# Designing a minibinder for a Bacillus DUF1643 domain-containing protein

Target sequence: MFEKITQTIRLEIMMSKEGNHRYGLLKSWDKKKPMATIITIYPGEAETVISDLTIMLITNHLYSQNFGGFYSVNLFSKLNISNKSKATLTKAYDTTTDEVIRMCTESSKQIIFAWGSLPQTNPIAKRRVDMVIEMLTDQKEKCFFLSNQLGESCFHPLASQVRNMWRIIPYKSDNG

Starting minibinder: LLEEELEGMSKEEKIRELEKMLAHLYNNYDDDKEFLKQQGIDPKEYLEENAEEFKSLIKEIKS

Co-folded model of the target and the binder:
């Protein structure tokens, strides 16, 4: 004798009309529980069913913390960014990128910065971090970093130091 | 393009920023590898190309 346990998951992708931006991804499994917004640097797959490892790690962590779902948004929303053109990052976000970030964060209990260390070696990405943080100043109390066990910030979910165990620390404007 | 992002800095400030970025590049490599792979970027090529760019620019500024 056995029992069946059934789970329904809602997946949505917010795409540009041209299909060259993924502005956000919603994954939701319990409407009665709070949402989180996770901000990484680049979008993953523009697919609803196929999950990348980043989405799987976010899902498992937030489920274990009694969240009902999340929005995945990005500093840069353009898909398939080529590393042959350094100028492409300045064109890899638009006003819709910012509108989706605002919409998702406003509906979330927590905002988790998880873009990793790449802005430390890319001034364009660092400037974009500053722009996004400034845009979220009115929600500072909800802002956290994805941190390692030492309290260092800011990691990407795939980073080896955080992959198996997240630590979320409050955002403070002096933290790098 | 990188020089454009550093505009407004003195030569000494530019060198200091580039040296910091170079150190970060090496120090963060292990944590960045899987993310880079997910993006379709070869991590070793990424490291080598960026390191050479930073070193080359430092030499140019000092010359």
């Amino acid at each position: 004798m056995f029992e069946k346990i059934t789970q329904t998951i809602r997946l949505e992708i917010m795409m540009s009309k041209e299909g060259n931006h993924r502005y956000g991804l919603l994954k939701s499994w319990d409407k009665k529980k709070p949402m989180a917004t996770i901000i990484t640097i680049y979008p993953g797959e523009a697919e609803t069913v196929i999950s990348d490892l980043t989405i799987m790690l976010i899902t498992n962590h937030l489920y274990s913390q009694n969240f009902g779902g999340f929005y995945s948004v990005n500093l840069f929303s353009k898909l398939n960014i080529s590393n042959k053109s350094k100028a492409t990052l300045t064109k890899a976000y638009d006003t819709t990128t910012d509108e989706v970030i605002r919409m998702c964060t406003e509906s979330s209990k927590q905002i988790i910065f998880a873009w990793g260390s790449l802005p430390q070696t890319n001034p364009i990405a660092k400037r974009r971090v500053d722009m996004v943080i400034e845009m979220l100043t009115d929600q500072k109390e909800k802002c956290f970093f994805l941190s390692n066990q030492l309290g260092e910030s800011c990691f990407h979910p795939l980073a080896s130091q955080v992959r198996n165990m997240w630590r979320i620390i409050p955002y403070k404007s002096d933290n790098g | 393009l990188l020089e454009e992002e550093l505009e407004g800095m003195s030569k000494e400030e530019k060198i200091r920023e580039l040296e910091k970025m170079l150190a970060h590049l090496y120090n963060n490599y292990d944590d960045d590898k899987e993310f880079l792979k997910q993006q379709g970027i070869d991590p070793k090529e990424y490291l080598e190309e960026n390191a050479e760019e930073f070193k080359s620019l430092i030499k140019e500024i000092k010359s």

All structures and outcomes here, including each swap's effect on binding, are computed predictions rather than measurements.

## The binder's loop and central helix

Q: Is I41M with E53A a predicted upgrade over the starting design?

A: Yes, it's an upgrade, and it becomes the template, the best design so far, on which further swaps are made. In the binder's loop, Ile41 had no steady contact, whereas the longer Met41 grazes target Ile81 and Asn83. In helix 3, Ala53 gives up a salt bridge to target Lys86. Neither swap can be credited alone.

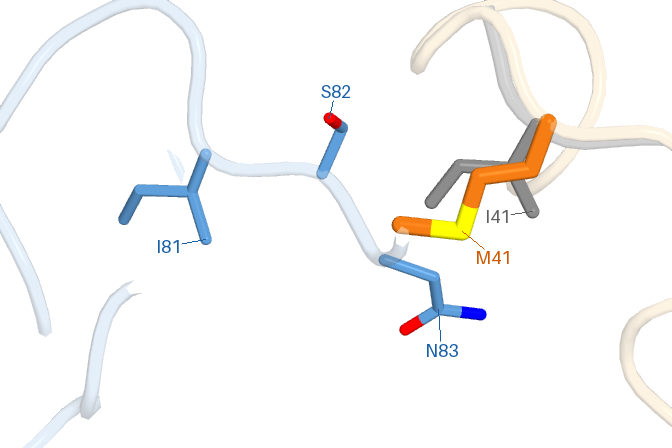
I41M near target Ile81, Ser82 and Asn83, with the old side chain gray, the new one orange and target residues blue. The close-ups each come from a single predicted structure, whose polar contacts are dashed; the text counts only contacts that most of the models share.

Q: Could F35S with Y46N cost the binder some of its grip?

A: Yes, the predicted grip loosens greatly, and the binder cannot be placed reliably. In helix 2, Phe35 lay against target Ile41, Tyr42 and His156; in helix 3, Tyr46 brushed target Leu118 and Thr121. Small polar replacements probably leave this largely hydrophobic surface poorly covered.

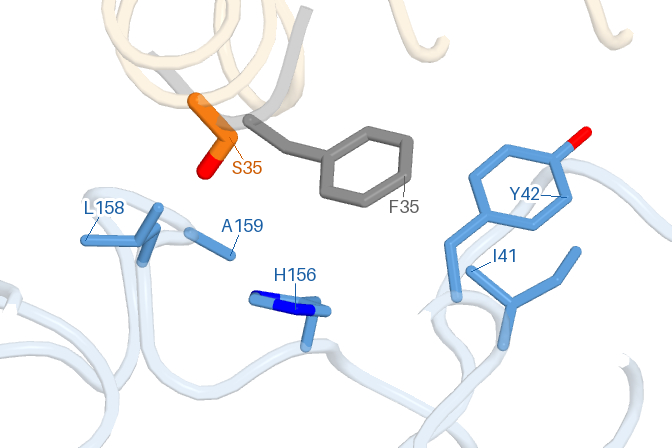
F35S, overlaid on the earlier pose, with target Ile41, Tyr42 and His156.

Q: Is E34L with F35S expected to enhance, reduce or leave affinity unchanged?

A: It plainly reduces predicted affinity. Leu34 leans more fully on target Leu158 and Arg163 than glutamate did, but Ser35 touches His156 and Leu158 while abandoning Ile41 and Tyr42. The loss is milder than in the previous round, so either Y46N added harm there or E34L compensates here.

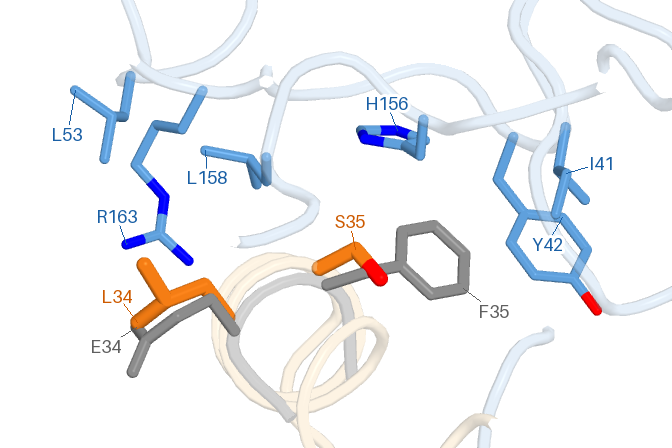
F35S and E34L with target Tyr42, His156, Leu158 and Arg163.

Q: I need a binder at least as good as the template. Is L1M with F35I predicted to clear that bar?

A: Yes, it surpasses it and becomes the template. Met1 only skims target Ile124, which Leu1 rested against. Ile35 keeps target His156 and trades Ile41 and Tyr42 for Leu118. Binder Asp32 and Leu36 also settle against Leu118, and Met41 against Ile81, although Asp31 loses some contact with target Gln161. A compact hydrophobic side chain may let helix 2 seat better, but F35I is not tested alone.

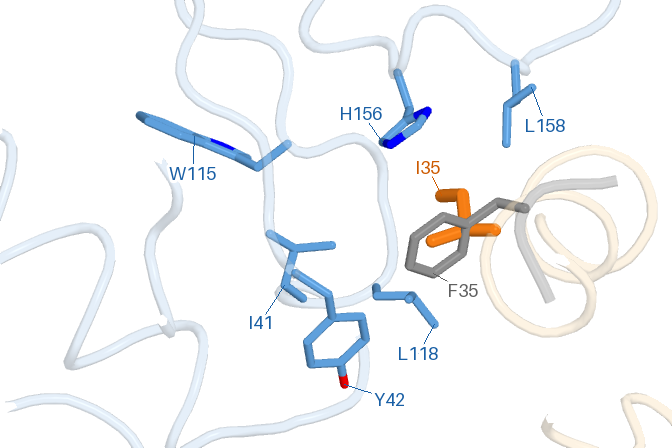
F35I among target Ile41, Tyr42, Leu118 and His156.

## The polar stretch of helix 2

Q: True or false: H24F with D32E strengthens predicted binding.

A: False; predicted binding gets far weaker, with no dependable placement. Binder His24 lay against target Gln120, while Asp32 hydrogen-bonded to Ser117 and touched Leu118. Glutamate keeps the charge but may overshoot that hydrogen bond, and phenylalanine may crowd Gln120.

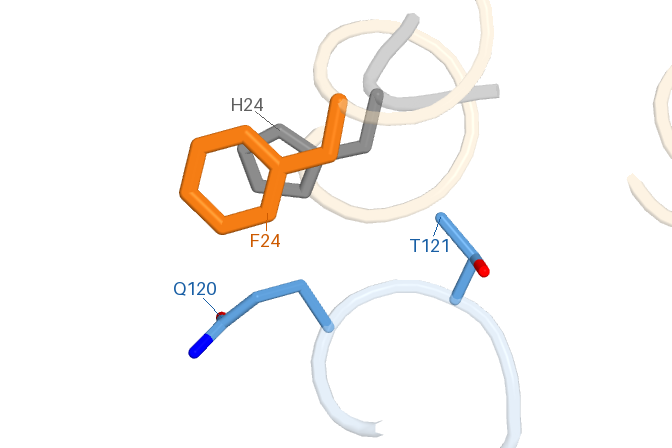
H24F beside target Gln120 and Thr121.

Q: Is the variant with D31Q and I35P predicted to be the better binder?

A: No, it is predicted to be far worse, and its position on the target is uncertain. Binder Asp31 touched target Ala159 and hydrogen-bonded to Gln161 and the Ser160 backbone, a fit that longer, neutral glutamine may miss. Proline lacks a backbone NH and probably distorts helix 2 just where Ile35 met target Leu118 and His156.

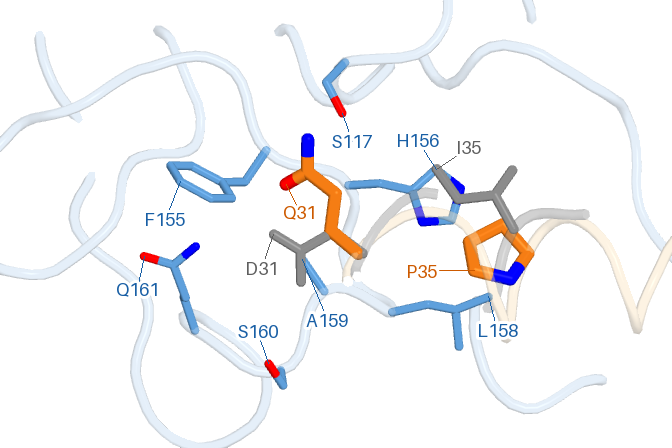
I35P and D31Q, overlaid on the earlier pose, with target His156, Ala159, Ser160 and Gln161.

Q: Is N28V with E34K a predicted upgrade over the template?

A: No, it's a steep downgrade, without a credible docked arrangement. Binder Asn28 touched target Ser117 and hydrogen-bonded to Gln120, which valine's side chain cannot do. Glu34 lay against target Leu158 and formed a salt bridge with Arg163, which lysine would probably repel.

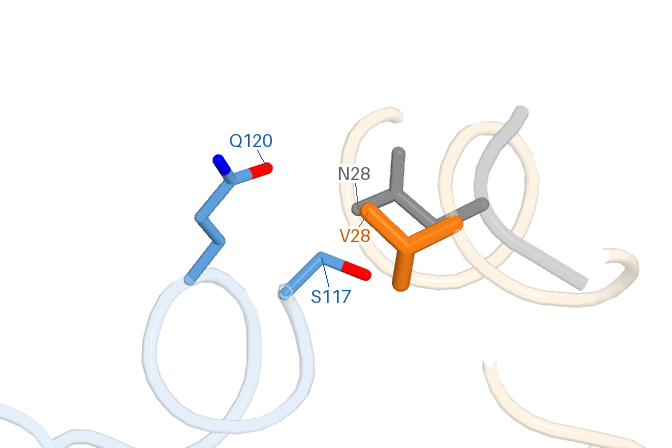
N28V, overlaid on the earlier pose, with target Ser117 and Gln120.

## Helix 1 and the end of helix 2

Q: Could E5L, I35Q and Q38H together cost the binder some grip?

A: Yes, the predicted grip loosens sharply. In helix 1, Leu5 keeps target Pro123 but forfeits the salt bridge to Arg127. Gln35 still meets target Leu118 and His156, but brings a polar amide to a hydrophobic spot. His38 exchanges hydrogen bonds with target Thr54 for one with Asp52. A new salt bridge from binder Glu45 to target Lys84 does not rescue the variant.

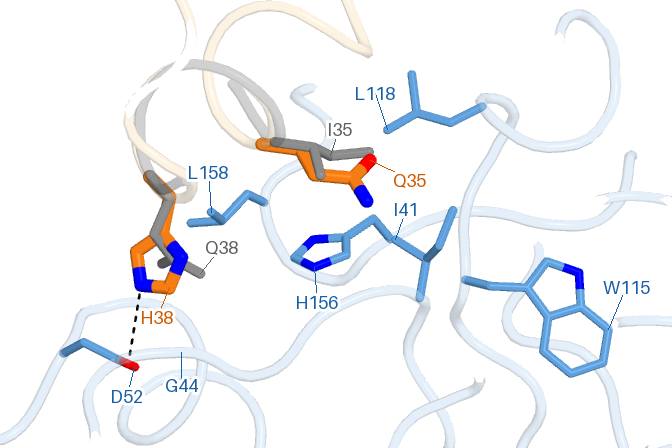
I35Q and Q38H with target Asp52, Leu118, His156 and Leu158.

Q: How would you categorise the predicted effect of E5K with M41S?

A: Strongly affinity-reducing, leaving the binding mode unresolved. Lys5 puts a positive charge where glutamate paired with target Arg127. Serine is probably too short to replace Met41 against target Ile81 and Ser82.

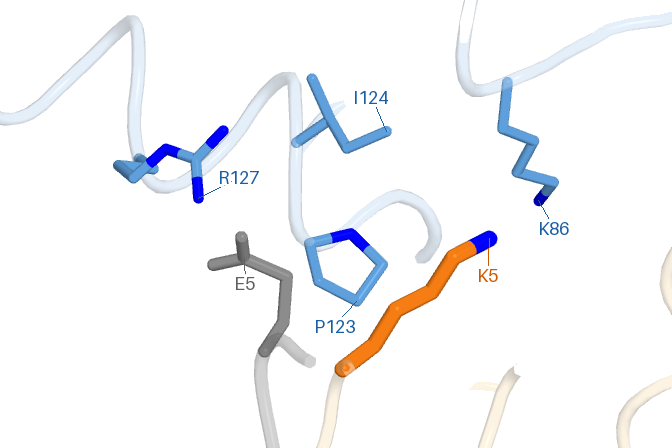
E5K, overlaid on the earlier pose, with target Pro123, Ile124 and Arg127.

Q: Is Q38V with Q39N expected to be at least as good as the template?

A: No, it falls far short in the prediction. Val38 retains target Leu158 but loses Asp52 and the hydrogen bonds to Thr54's side chain and backbone. Asn39 still touches target Tyr42, while binder Met41 slips off Ser82. The missing Thr54 bonds are a likely cause, though shortening residue 39 may contribute.

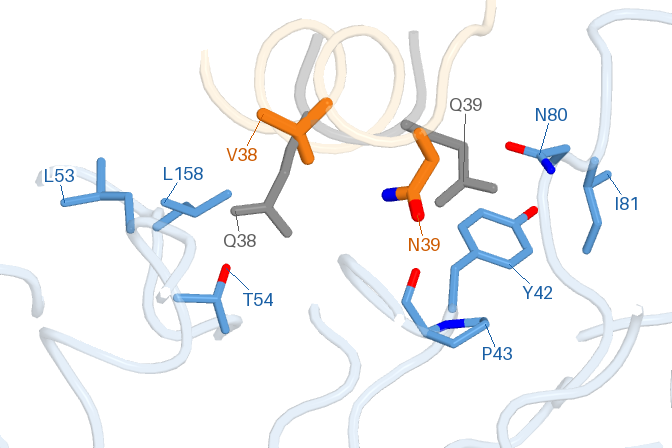
Q39N and Q38V with target Tyr42, Thr54 and Leu158.

## Around the target's Ser117 and Leu118

Q: True or false: D31A, D32S and D42Q together strengthen predicted binding.

A: False; predicted binding is much weaker, and no trustworthy complex emerges. Binder Asp42, in the loop, had no steady partner. The likelier harm is removing the helix 2 carboxylates that hydrogen-bonded to target Ser117, Ser160 and Gln161.

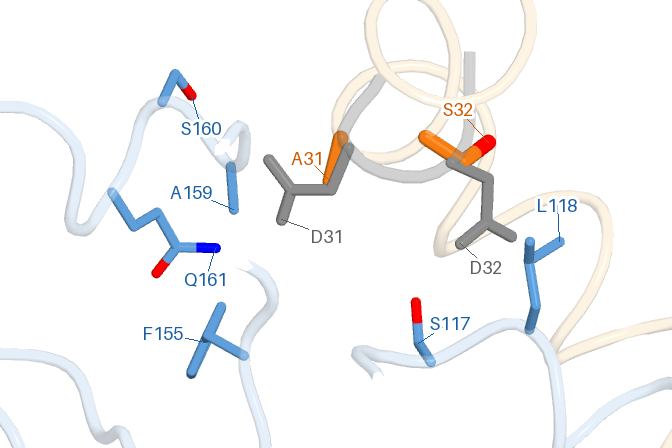
D31A and D32S, overlaid on the earlier pose, with target Ser117, Ser160 and Gln161.

Q: Is the variant with M41Y, Y46S and E49G predicted to bind better?

A: No, it is predicted to bind far worse and cannot be docked convincingly. A rigid ring replaces flexible Met41 beside target Ile81 and Ser82, and serine probably cannot reach Leu118 as Tyr46 did. Glu49 only grazed target Asn83, but glycine there may destabilise helix 3.

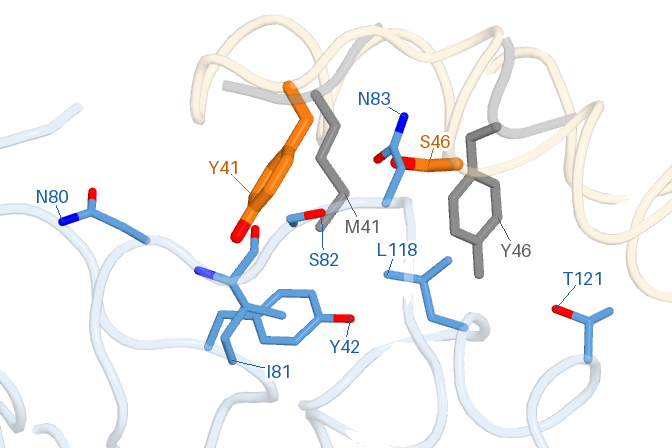
M41Y and Y46S, overlaid on the earlier pose, with target Ile81, Ser82 and Leu118.

Q: Is I35V with L36I a predicted upgrade?

A: No, it's a sideways move, and the template stays. Val35 keeps target Leu118 and His156 and adds Leu158, while Ile36 holds Leu118 as leucine did. Elsewhere, binder Asp31 gains target Phe155 and Met41 loses Ile81, among other shifts. This patch seems to tolerate similar aliphatic side chains.

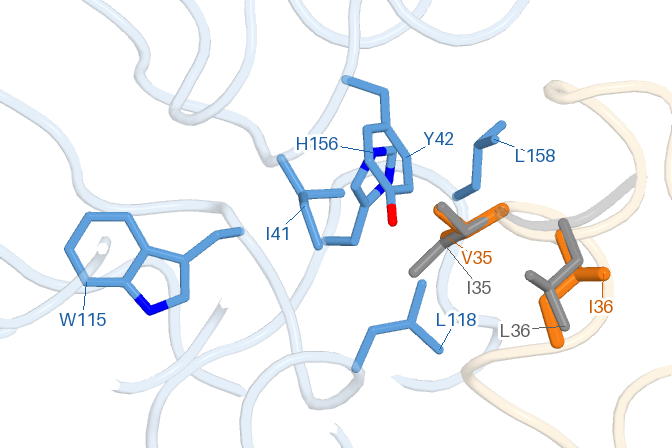
I35V and L36I with target Leu118, His156 and Leu158.

Q: Could E5Y with I35Y cost the binder some grip?

A: Yes, the predicted grip loosens markedly. Tyr5 touches target Pro123 but loses the Arg127 salt bridge. Tyr35 keeps target His156 and shifts from Leu118 to Ile41, while binder Asp32 and Leu36 leave Leu118 and Met41 leaves Ile81. This undoes contacts that arrived with Ile35, suggesting that a ring props the helix away.

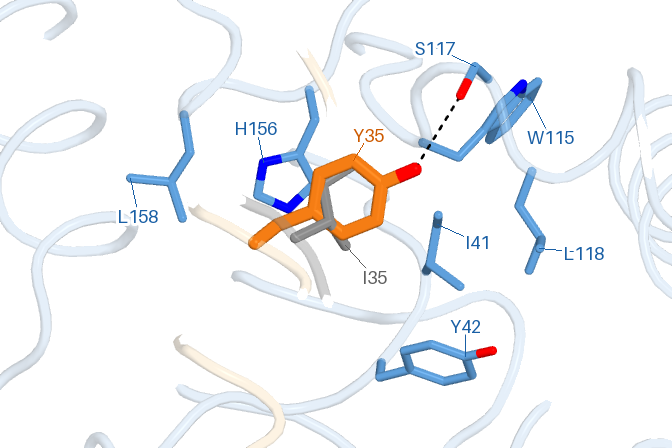
I35Y among target Ile41, Leu118 and His156.

## Helix 3 and the flanks of helix 2

Q: Is Y46R with F54M expected to enhance, reduce or leave affinity unchanged?

A: It greatly reduces predicted affinity. Residue 46 leaves target Leu118 as the arginine hydrogen-bonds to Asn83, and Met54 only skims Thr121, where Phe54 rested. Binder Met21 and Leu25 also lose Thr121, and Met21 loses Pro123. The new hydrogen bond apparently cannot repay so much lost packing.

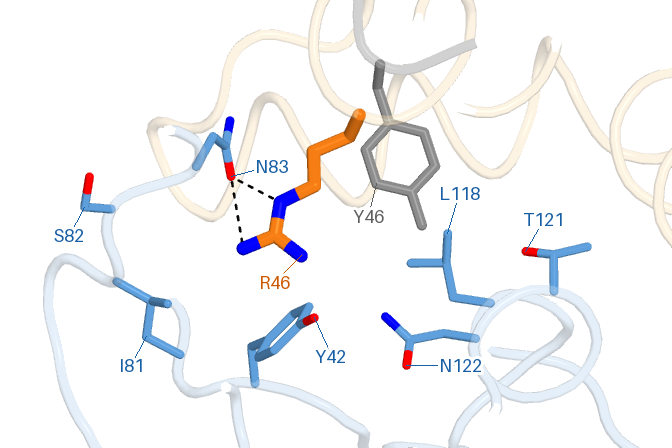
Y46R with target Asn83, Leu118 and Thr121.

Q: Is Q38H with K55L predicted to match or beat the template?

A: No, it plainly falls short. His38 stays against target Asp52 and Leu158 but loses the Thr54 hydrogen bonds, even as binder Glu45 pairs with target Lys84. Residue 55 has no steady contact either way, so Q38H is the likelier cause.

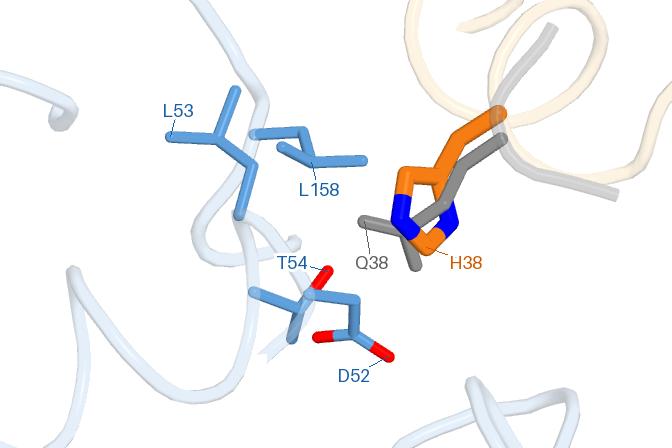
Q38H with target Asp52, Thr54 and Leu158.

Q: True or false: H24G, D42N and A53E together strengthen predicted binding.

A: True, predicted binding improves, and this variant becomes the template. Glu53 restores the salt bridge to target Lys86, and Asn42, like aspartate, has no steady partner. Gly24 gives up target Gln120 and just brushes Thr121, which binder Phe54 leaves. The salt bridge may help, but an earlier variant improved while losing it, so the contacts do not fully explain the gain.

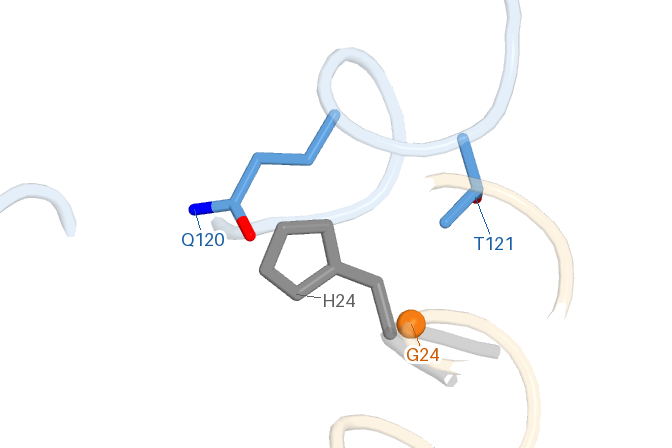
H24G beside target Gln120 and Thr121.

## The whole interface

The best design carries L1M, H24G, F35I, I41M and D42N, with Glu53 restored. It is predicted to bind far better than the starting design, with a confidently modelled interface.

Final minibinder: MLEEELEGMSKEEKIRELEKMLAGLYNNYDDDKEILKQQGMNPKEYLEENAEEFKSLIKEIKS

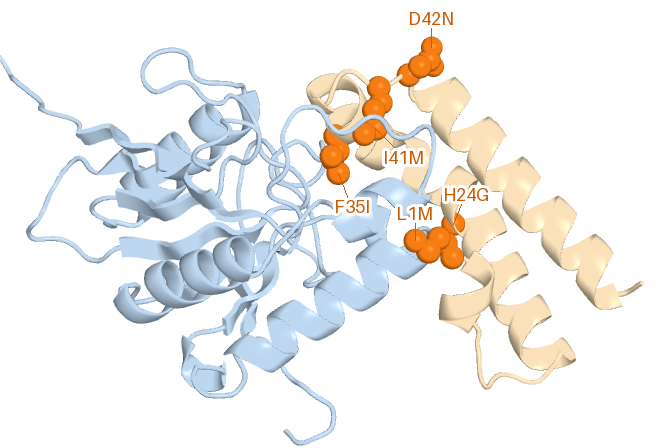
The final complex, with the target pale blue, the binder pale orange and side chains that differ from the start as orange spheres.

Q: What does this target want from a binder?

A: The predictions favor a hydrophobic core with well-matched polar contacts around it, though swaps always came in groups, so each position's role is inferred. At binder position 35, they favor isoleucine or valine against target Leu118 and His156, supported by Leu36 and Tyr46. Binder Met41 covers target Ile81, while Met21 and Leu25 cover Thr121.

For hydrogen bonds, they favor binder Asn28 with target Gln120, Asp32 with Ser117 and Gln38 with Thr54, along with Asp31 beside Ala159. Glutamates suit the target's basic residues: binder Glu5 pairs with Arg127, Glu34 with Arg163, Glu45 and Glu49 with Lys84, and Glu53 with Lys86, although that last pair appears dispensable.

The predictions disfavor variants that put polar residues, tyrosine or proline at binder position 35, lose Glu5, place lysine at 34, or replace Asn28, Asp31, Asp32, Gln38, Met41 or Tyr46.